A proline lodged in a helix, between a glutamate and an arginine on neighbouring turns, marks this site on a TusA family sulfurtransferase from Methanosarcinales. The binder is a nanobody, with residues numbered sequentially rather than by an antibody scheme. Structures and outcomes here all come from computation, with no assay behind them.

Target: METLDSRGRYCPIPLFHTKRKLEDMSSGDVLEVISDDVTAQETIPRWCQMHDHEIVSIEELNGHFKISVRKC

Starting nanobody: QVQLVESGGGLVQVGGSLRLSCVVSGSISSSPSQGWYRQAPGKRREMVADIMSGGIKIYAGSVKGRFTISRDNAKKTSYLQMNNVKPEDTGVYYCRLRDSDVYWGQGTQVTVSS

Here is the predicted structure of the unmutated complex.
């Protein structure tokens, strides 16, 4: 499991970083993405689903989100 | 002043079904995202299902295949159909709407009992 802290970044940067991180990961591994960009909460899960990655969970934290994605 | 009101919560037996509704009042855009989150005691609020602004639906892994999200734009209402419920589904269910801002309902309790 790996963590990407993208807080303080805005669309499209959080998605770009998520994509690059997933490309370097093994199938079955989980990436946790932390973001405070509300737009990324939509674009990251959308992109992941379009590329057959699993959305494990999205947790709302005070002022930010943790999106857990499994590479498939 | 956008307001979200959840309804349909209550007690449901393991393996049973329940349907939650969320009515939106106030001025919103023509294509907001609408979803459902839940929170169990001592846990963080987590996404259950969401209809994104483009209409694509996403589900948390723990509910995929059991829950279905839908909406009726004419009624400004979203629905969460909960099937084959498990004890882990117990919690307060909140509807969420993202338009120019993010709005939350006050929550409705769902309790799964054996």
């Amino acid at each position: 499991m790996e963590t990407l802290d993208s807080r303080g970044r805005y669309c499209p940067i959080p998605l770009f970083h998520t994509k690059r991180k997933l490309e370097d990961m093994s199938s079955g591994d989980v990436l946790e993405v932390i973001s405070d960009d509300v737009t990324a909460q939509e674009t990251i899960p959308r992109w992941c689903q379009m590329h057959d990655h699993e959305i494990v969970s999205i947790e709302e934290l005070n002022g930010h989100f943790k999106i857990s994605v499994r590479k498939c | 002043q956008v307001q979200l009101v959840e309804s349909g919560g209550g007690l449901v037996q393991v393996g049973g079904s329940l349907r939650l509704s969320c009515v939106v009042s106030g001025s919103i855009s023509s294509s907001p995202s609408q979803g459902w989150y839940r929170q169990a005691p001592g846990k963080r609020r987590e996404m259950v299902a969401d209809i994104m602004s483009g209409g694509i639906k996403i589900y948390a892994g723990s509910v995929k295949g059991r829950f279905t999200i839908s909406r009726d734009n004419a009624k400004k209402t979203s629905y969460l159909q909960m099937n084959n419920v498990k004890p882990e589904d117990t919690g307060v269910y909140y509807c969420r709407l993202r338009d120019s801002d993010v709005y939350w309902g006050q929550g409705t309790q769902v309790t799964v009992s054996s």

The starting nanobody is the first working design, and every mutation is made in the nanobody.

Q: K57 in CDR2 hydrogen-bonds through its backbone to target Q49. Is K57L predicted to outperform the working design?

A: No, predicted binding is on par. Leucine keeps the bond, which needs no particular side chain. K57 stays.

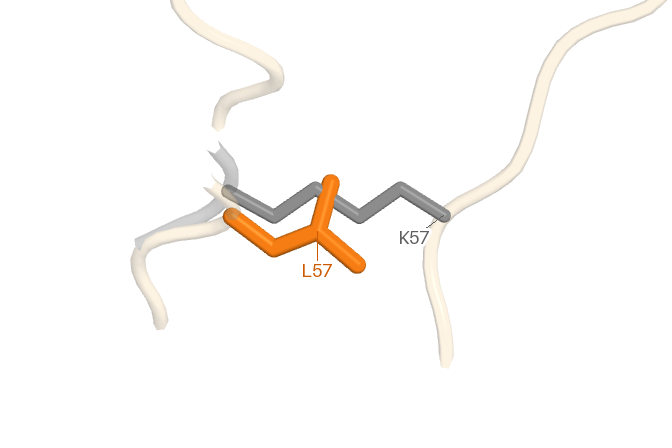
K57L, with no target residue close enough to draw; close-ups show old side chains in gray, new ones in orange and target residues in blue. Throughout, dashed lines are the polar contacts of just the one model drawn; the text goes by what most predictions agree on, which may be fewer bonds.

Q: M52 in CDR2 rests against target E42 and R46. With M52L, does the modelled hold change?

A: Yes, it is predicted to tighten. Leucine touches the same pair, while binder I56 gains contact with target M50 and binder I58 with target Q49. A less flexible hydrophobic side chain may settle the loop against the helix. M52L joins the working design.

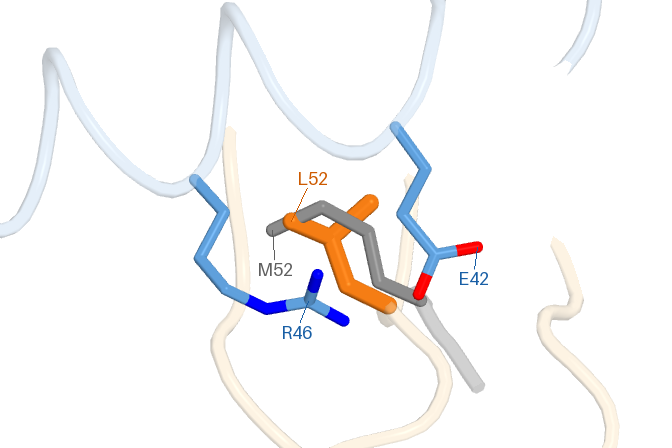
M52L beside target E42 and R46.

Q: I28 in CDR1 has no lasting contact with the target. Would I28V disrupt predicted binding?

A: No, it looks undisturbed. Valine makes no steady contact either, so the missing methyl probably matters little. I28 stays.

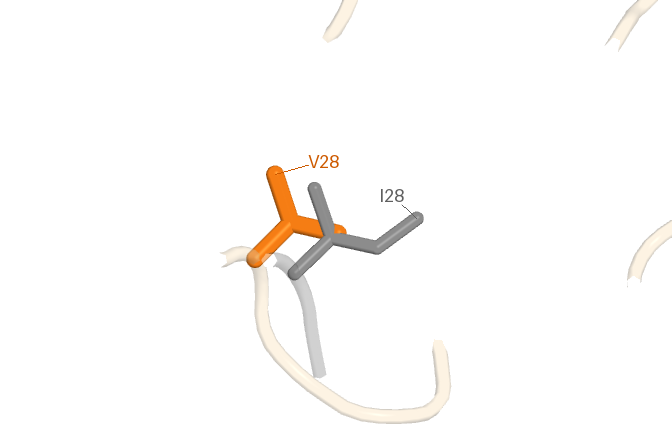
I28V, with no target residue near enough to show.

Q: S53 in CDR2 hydrogen-bonds to target E42 and R46, with a backbone bond to E42 too. Is S53N expected to bind better or worse?

A: Neither; about the same. Asparagine bonds to both through its backbone, and binder R45 gains a salt bridge to target E60, perhaps offsetting the lost side-chain bonds. S53 stays.

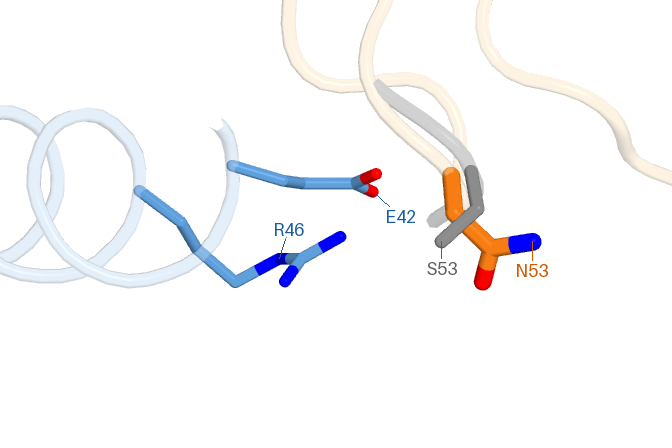
S53N beside target E42 and R46.

Q: S33 in CDR1 grazes target E42, while R98 in CDR3 forms a salt bridge with it and hydrogen-bonds to target T39. What is the predicted impact of S33K with R98N?

A: Negative, most likely. K33 takes over the salt bridge, N98 only brushes target V38, and binder I56 loses target M50. Relocating the positive charge apparently does not preserve the fit, though neither mutation can be blamed alone. Both are dropped.

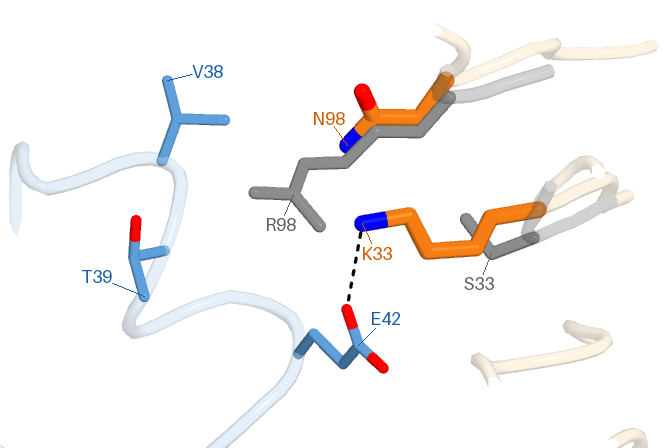
S33K and R98N with target V38, T39 and E42.

Q: G54 in CDR2 makes no steady target contact. Does G54A improve predicted binding, or is it a liability?

A: Neither; it is neutral. Alanine adds a backbone hydrogen bond to target E42, and binder L52 reaches target P45. A methyl seems to fit, but the extra contacts bring no clear gain. G54 stays.

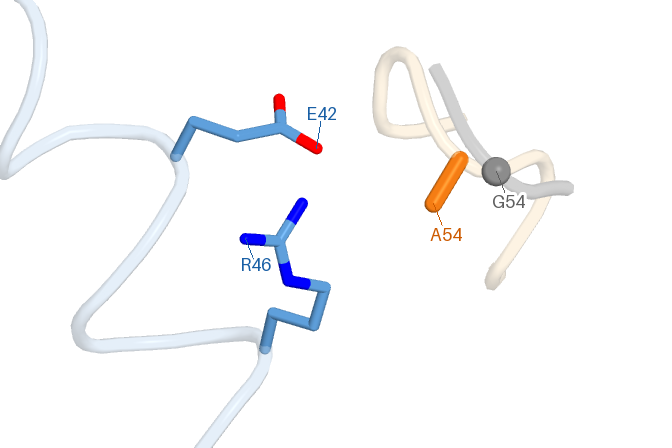
G54A near target E42 and R46.

Q: Binder I58 in CDR2 lies against target P45 and Q49. Does I58K outperform the working design in the model?

A: No, it falls far behind, and no reliable bound arrangement emerges. Lysine probably brings a charge into a snug, largely nonpolar spot, where shedding water is costly. I58 stays.

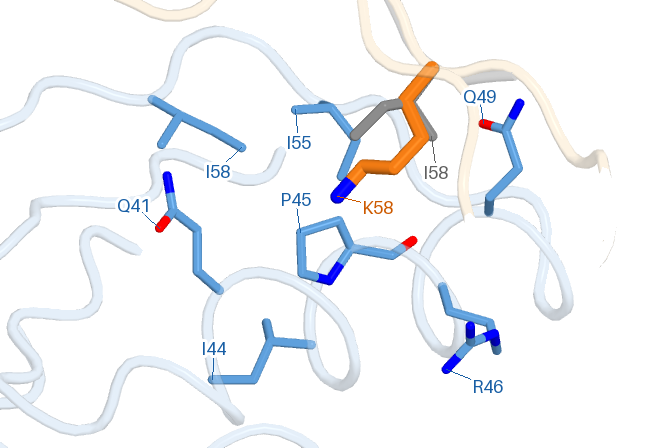
I58K laid onto the earlier design's pose, among target residues including P45, Q49 and I55.

Q: Binder G54 still has no steady partner. With G54T, does the predicted hold change?

A: Yes, it loosens. Threonine only skims target E42 and R46. Since alanine is tolerated, the likely trouble is a larger, branched side chain that crowds the loop or restricts its backbone. G54 stays.

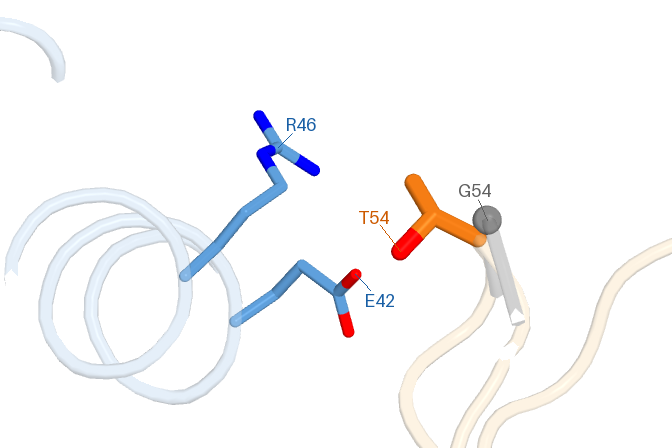
G54T near target E42 and R46.

Q: V102 in CDR3 lightly brushes target V38. Would V102L disrupt predicted binding?

A: No, it appears unaffected. Leucine has no steady contact, suggesting a peripheral position. Binder R98 also loses its salt bridge to target E42, at no evident cost. V102 stays.

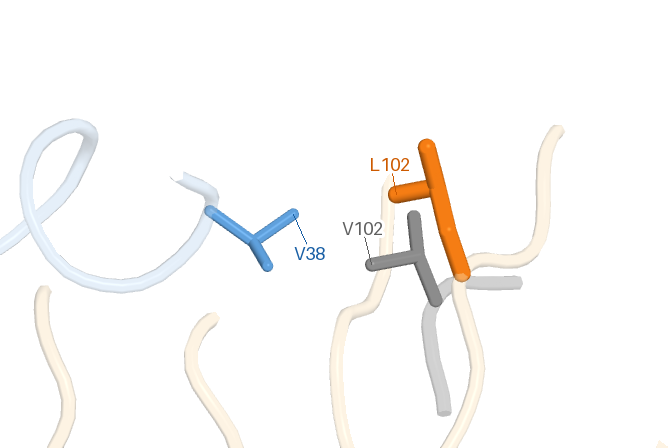
V102L near target V38.

Q: I56 in CDR2 sits against target Q49 and M50. Is I56F expected to bind better or worse?

A: Better. Phenylalanine keeps both contacts and adds target R46, its broad ring plausibly covering more of the helix. Binder I58 reaches target I55, binder Y59 gains a backbone bond to target Q49, and binder R96 trades a hydrogen bond to target Q41 for a salt bridge to target E60. Two framework backbone bonds to the target's strands are lost. I56F is carried forward.

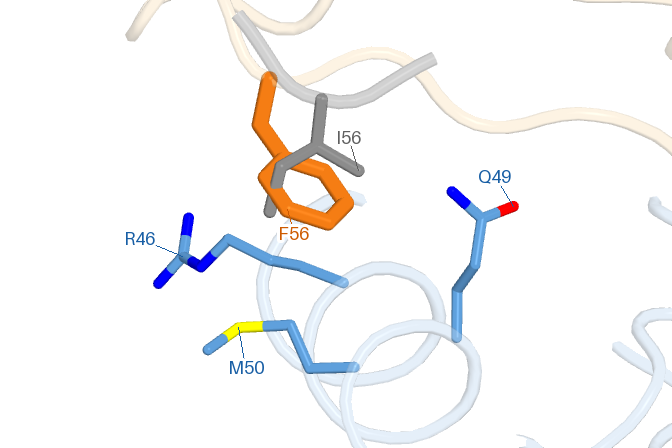
I56F with target R46, Q49 and M50.

Q: Binder L52 leans on target E42 and R46. What is the predicted impact of L52I?

A: Probably negative. Isoleucine touches the same pair, but binder S53 loses its backbone bond to target E42, and binder I58 loses target Q49 and I55. Branching closer to the backbone may shift the loop, which new contacts from binder S33 and R98 do not make up for. L52 stays.

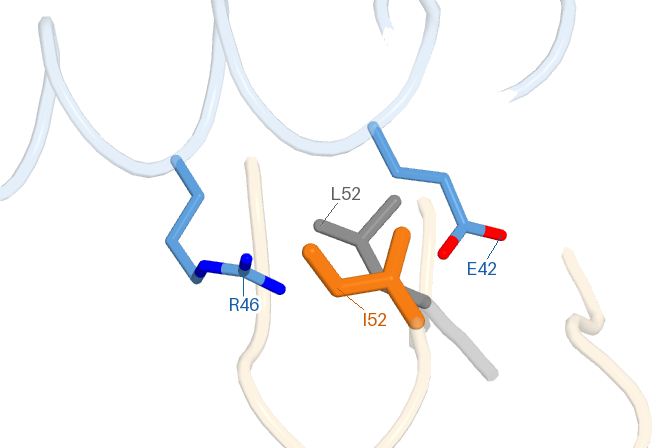
L52I beside target E42 and R46.

Q: In CDR2, I58 contacts target P45, Q49 and I55, and the backbone of Y59 bonds to target Q49. Is I58L with Y59S a predicted improvement or a liability?

A: Neither; the pair is neutral. All those contacts survive, suggesting that a similarly sized aliphatic residue fits at 58 and that the ring at 59 is dispensable. Neither is kept.

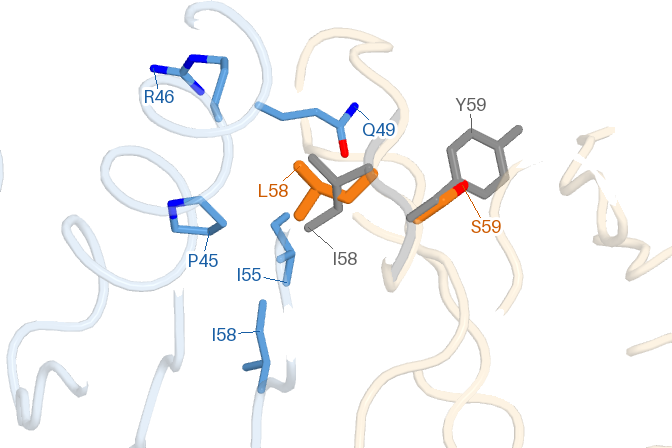
I58L and Y59S with target residues including P45, Q49 and I55.

Q: Binder I58 nestles among target P45, Q49 and I55. Is I58F predicted to outperform the working design?

A: No, it does far worse, and the model finds no dependable placement. Being hydrophobic is apparently not enough: a space that accepts isoleucine or leucine is probably too tight for a ring. I58 stays.

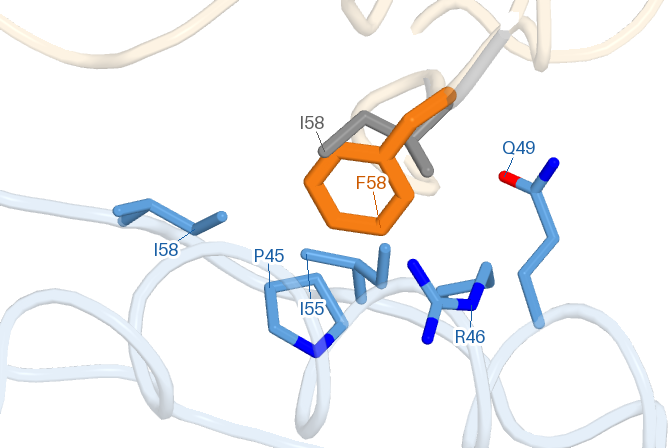
I58F laid onto the earlier design's pose, among target residues including P45, Q49 and I55.

Q: Binder R98 now lies along target E42 and forms a salt bridge with it. With R98M, does the modelled hold change?

A: Yes, it is predicted to weaken. Methionine still lies against E42 but cannot pair with its charge. The missing positive group is a plausible cause, although V102L loses that bridge harmlessly. R98 stays.

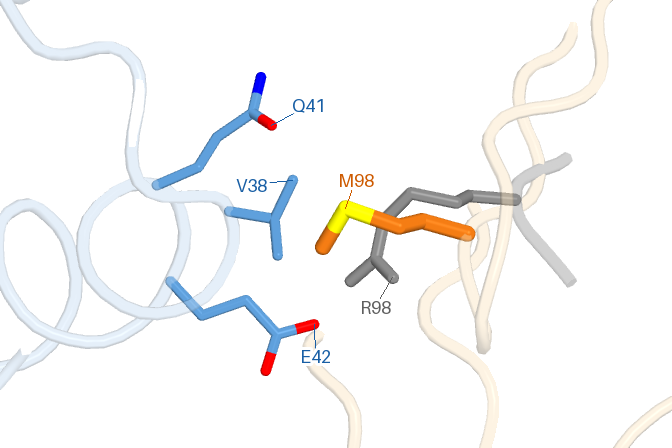
R98M with target V38, Q41 and E42.

Q: Q34 in CDR1 has no steady target contact, and binder K57 offers its backbone to target Q49. Would Q34I with K57P disrupt predicted binding?

A: No, they enhance it. I34 makes no steady contact and P57 keeps the backbone bond, so contacts do not explain the gain. Proline might stiffen CDR2, or isoleucine might stabilize the fold, but their effects cannot be separated. Both join the working design.

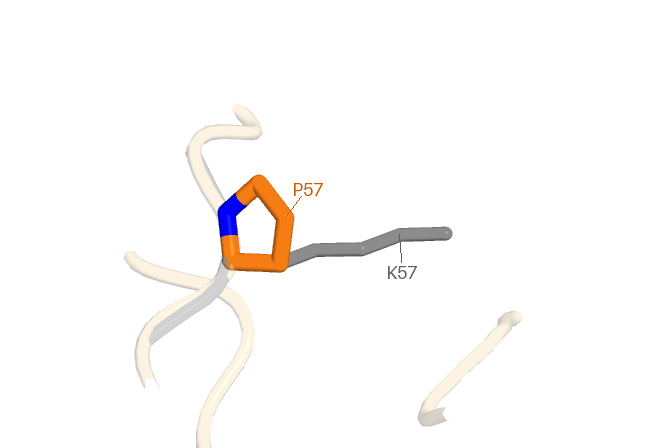
K57P, with no target residue close enough to draw.

Q: Binder F56 spans target R46, Q49 and M50. Is F56L expected to bind better or worse?

A: Worse. Leucine retains only R46, and binder I58 and Y59 both lose target Q49, although the two framework backbone bonds return. Like isoleucine, leucine seems too small to cover this stretch of helix. F56 stays.

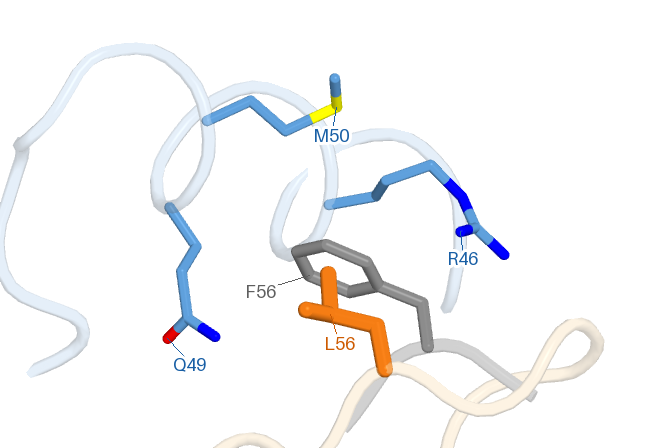
F56L with target R46, Q49 and M50.

Q: In the current working design, binder R98 only grazes target V38 and Q41. What is the predicted impact of R98L?

A: Negative, most likely. Leucine just brushes Q41, and binder R44 comes near the like-charged target K66. So little is lost directly that the contacts leave the drop largely unexplained; arginine may help through longer-range attraction to this acidic surface. R98 stays.

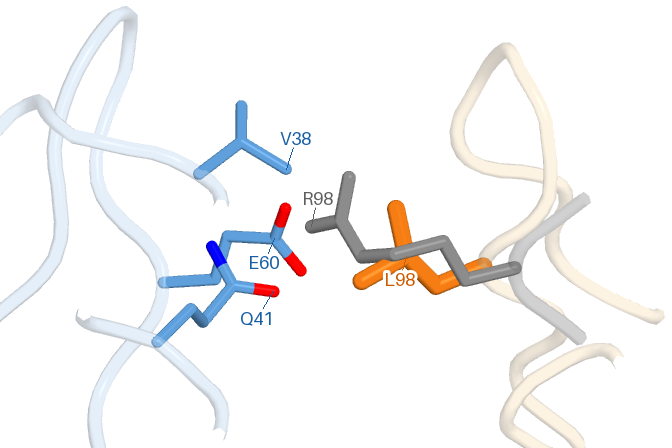
R98L with target V38, Q41 and E60.

Q: Binder L52 still rests on target E42 and R46. Does L52D improve predicted binding, or is it a liability?

A: It is a severe liability. Aspartate touches only R46, binder S53 loses its hydrogen bonds to target E42, and binder F56 loses target R46. New salt bridges, from binder D50 to target R46 and binder R45 to target E60, do not compensate. The carboxylate probably repels E42 while removing a nonpolar cover. L52 stays.

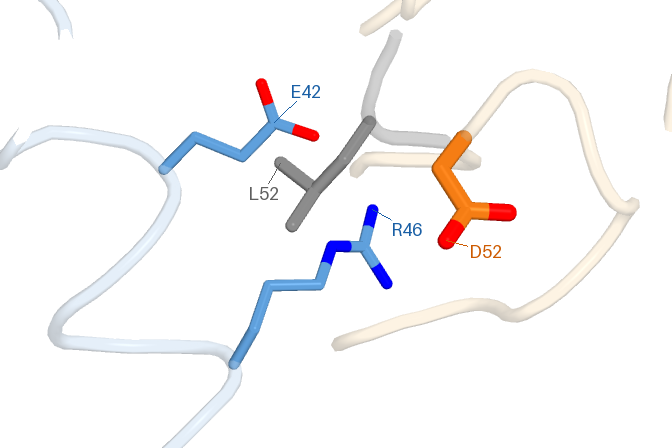
L52D beside target E42 and R46.

The best design overall carries Q34I, M52L, I56F and K57P. It is predicted to bind far better than the start, with a confidently modelled interface.

Final nanobody: QVQLVESGGGLVQVGGSLRLSCVVSGSISSSPSIGWYRQAPGKRREMVADILSGGFPIYAGSVKGRFTISRDNAKKTSYLQMNNVKPEDTGVYYCRLRDSDVYWGQGTQVTVSS

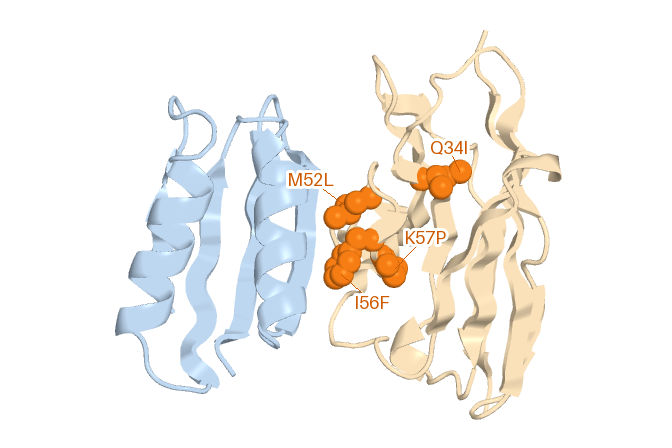
The final complex, with the target pale blue, the binder pale orange and side chains that differ from the start as orange spheres.

The predictions favor a binder whose CDR2 fits closely along the target helix from E42 to M50. That means leucine at binder position 52 over target E42 and R46, phenylalanine at 56 across target R46, Q49 and M50, and isoleucine, or perhaps leucine, at 58 against target P45, Q49 and I55. Binder S53 bonds to target E42, while positions 57 and 59 reach target Q49 through their backbones and allow more varied side chains. Proline at 57 is favored together with isoleucine at 34. Arginine is preferred at 98, even where its contacts are faint. Binder M47 and G61, unchanged throughout, form backbone bonds to target I58 and I55.

The predictions argue against aspartate or isoleucine at 52, threonine at 54, smaller aliphatic residues at 56, lysine or phenylalanine at 58, and uncharged replacements at 98. On this surface, well-fitted nonpolar side chains appear to offer more than added salt bridges.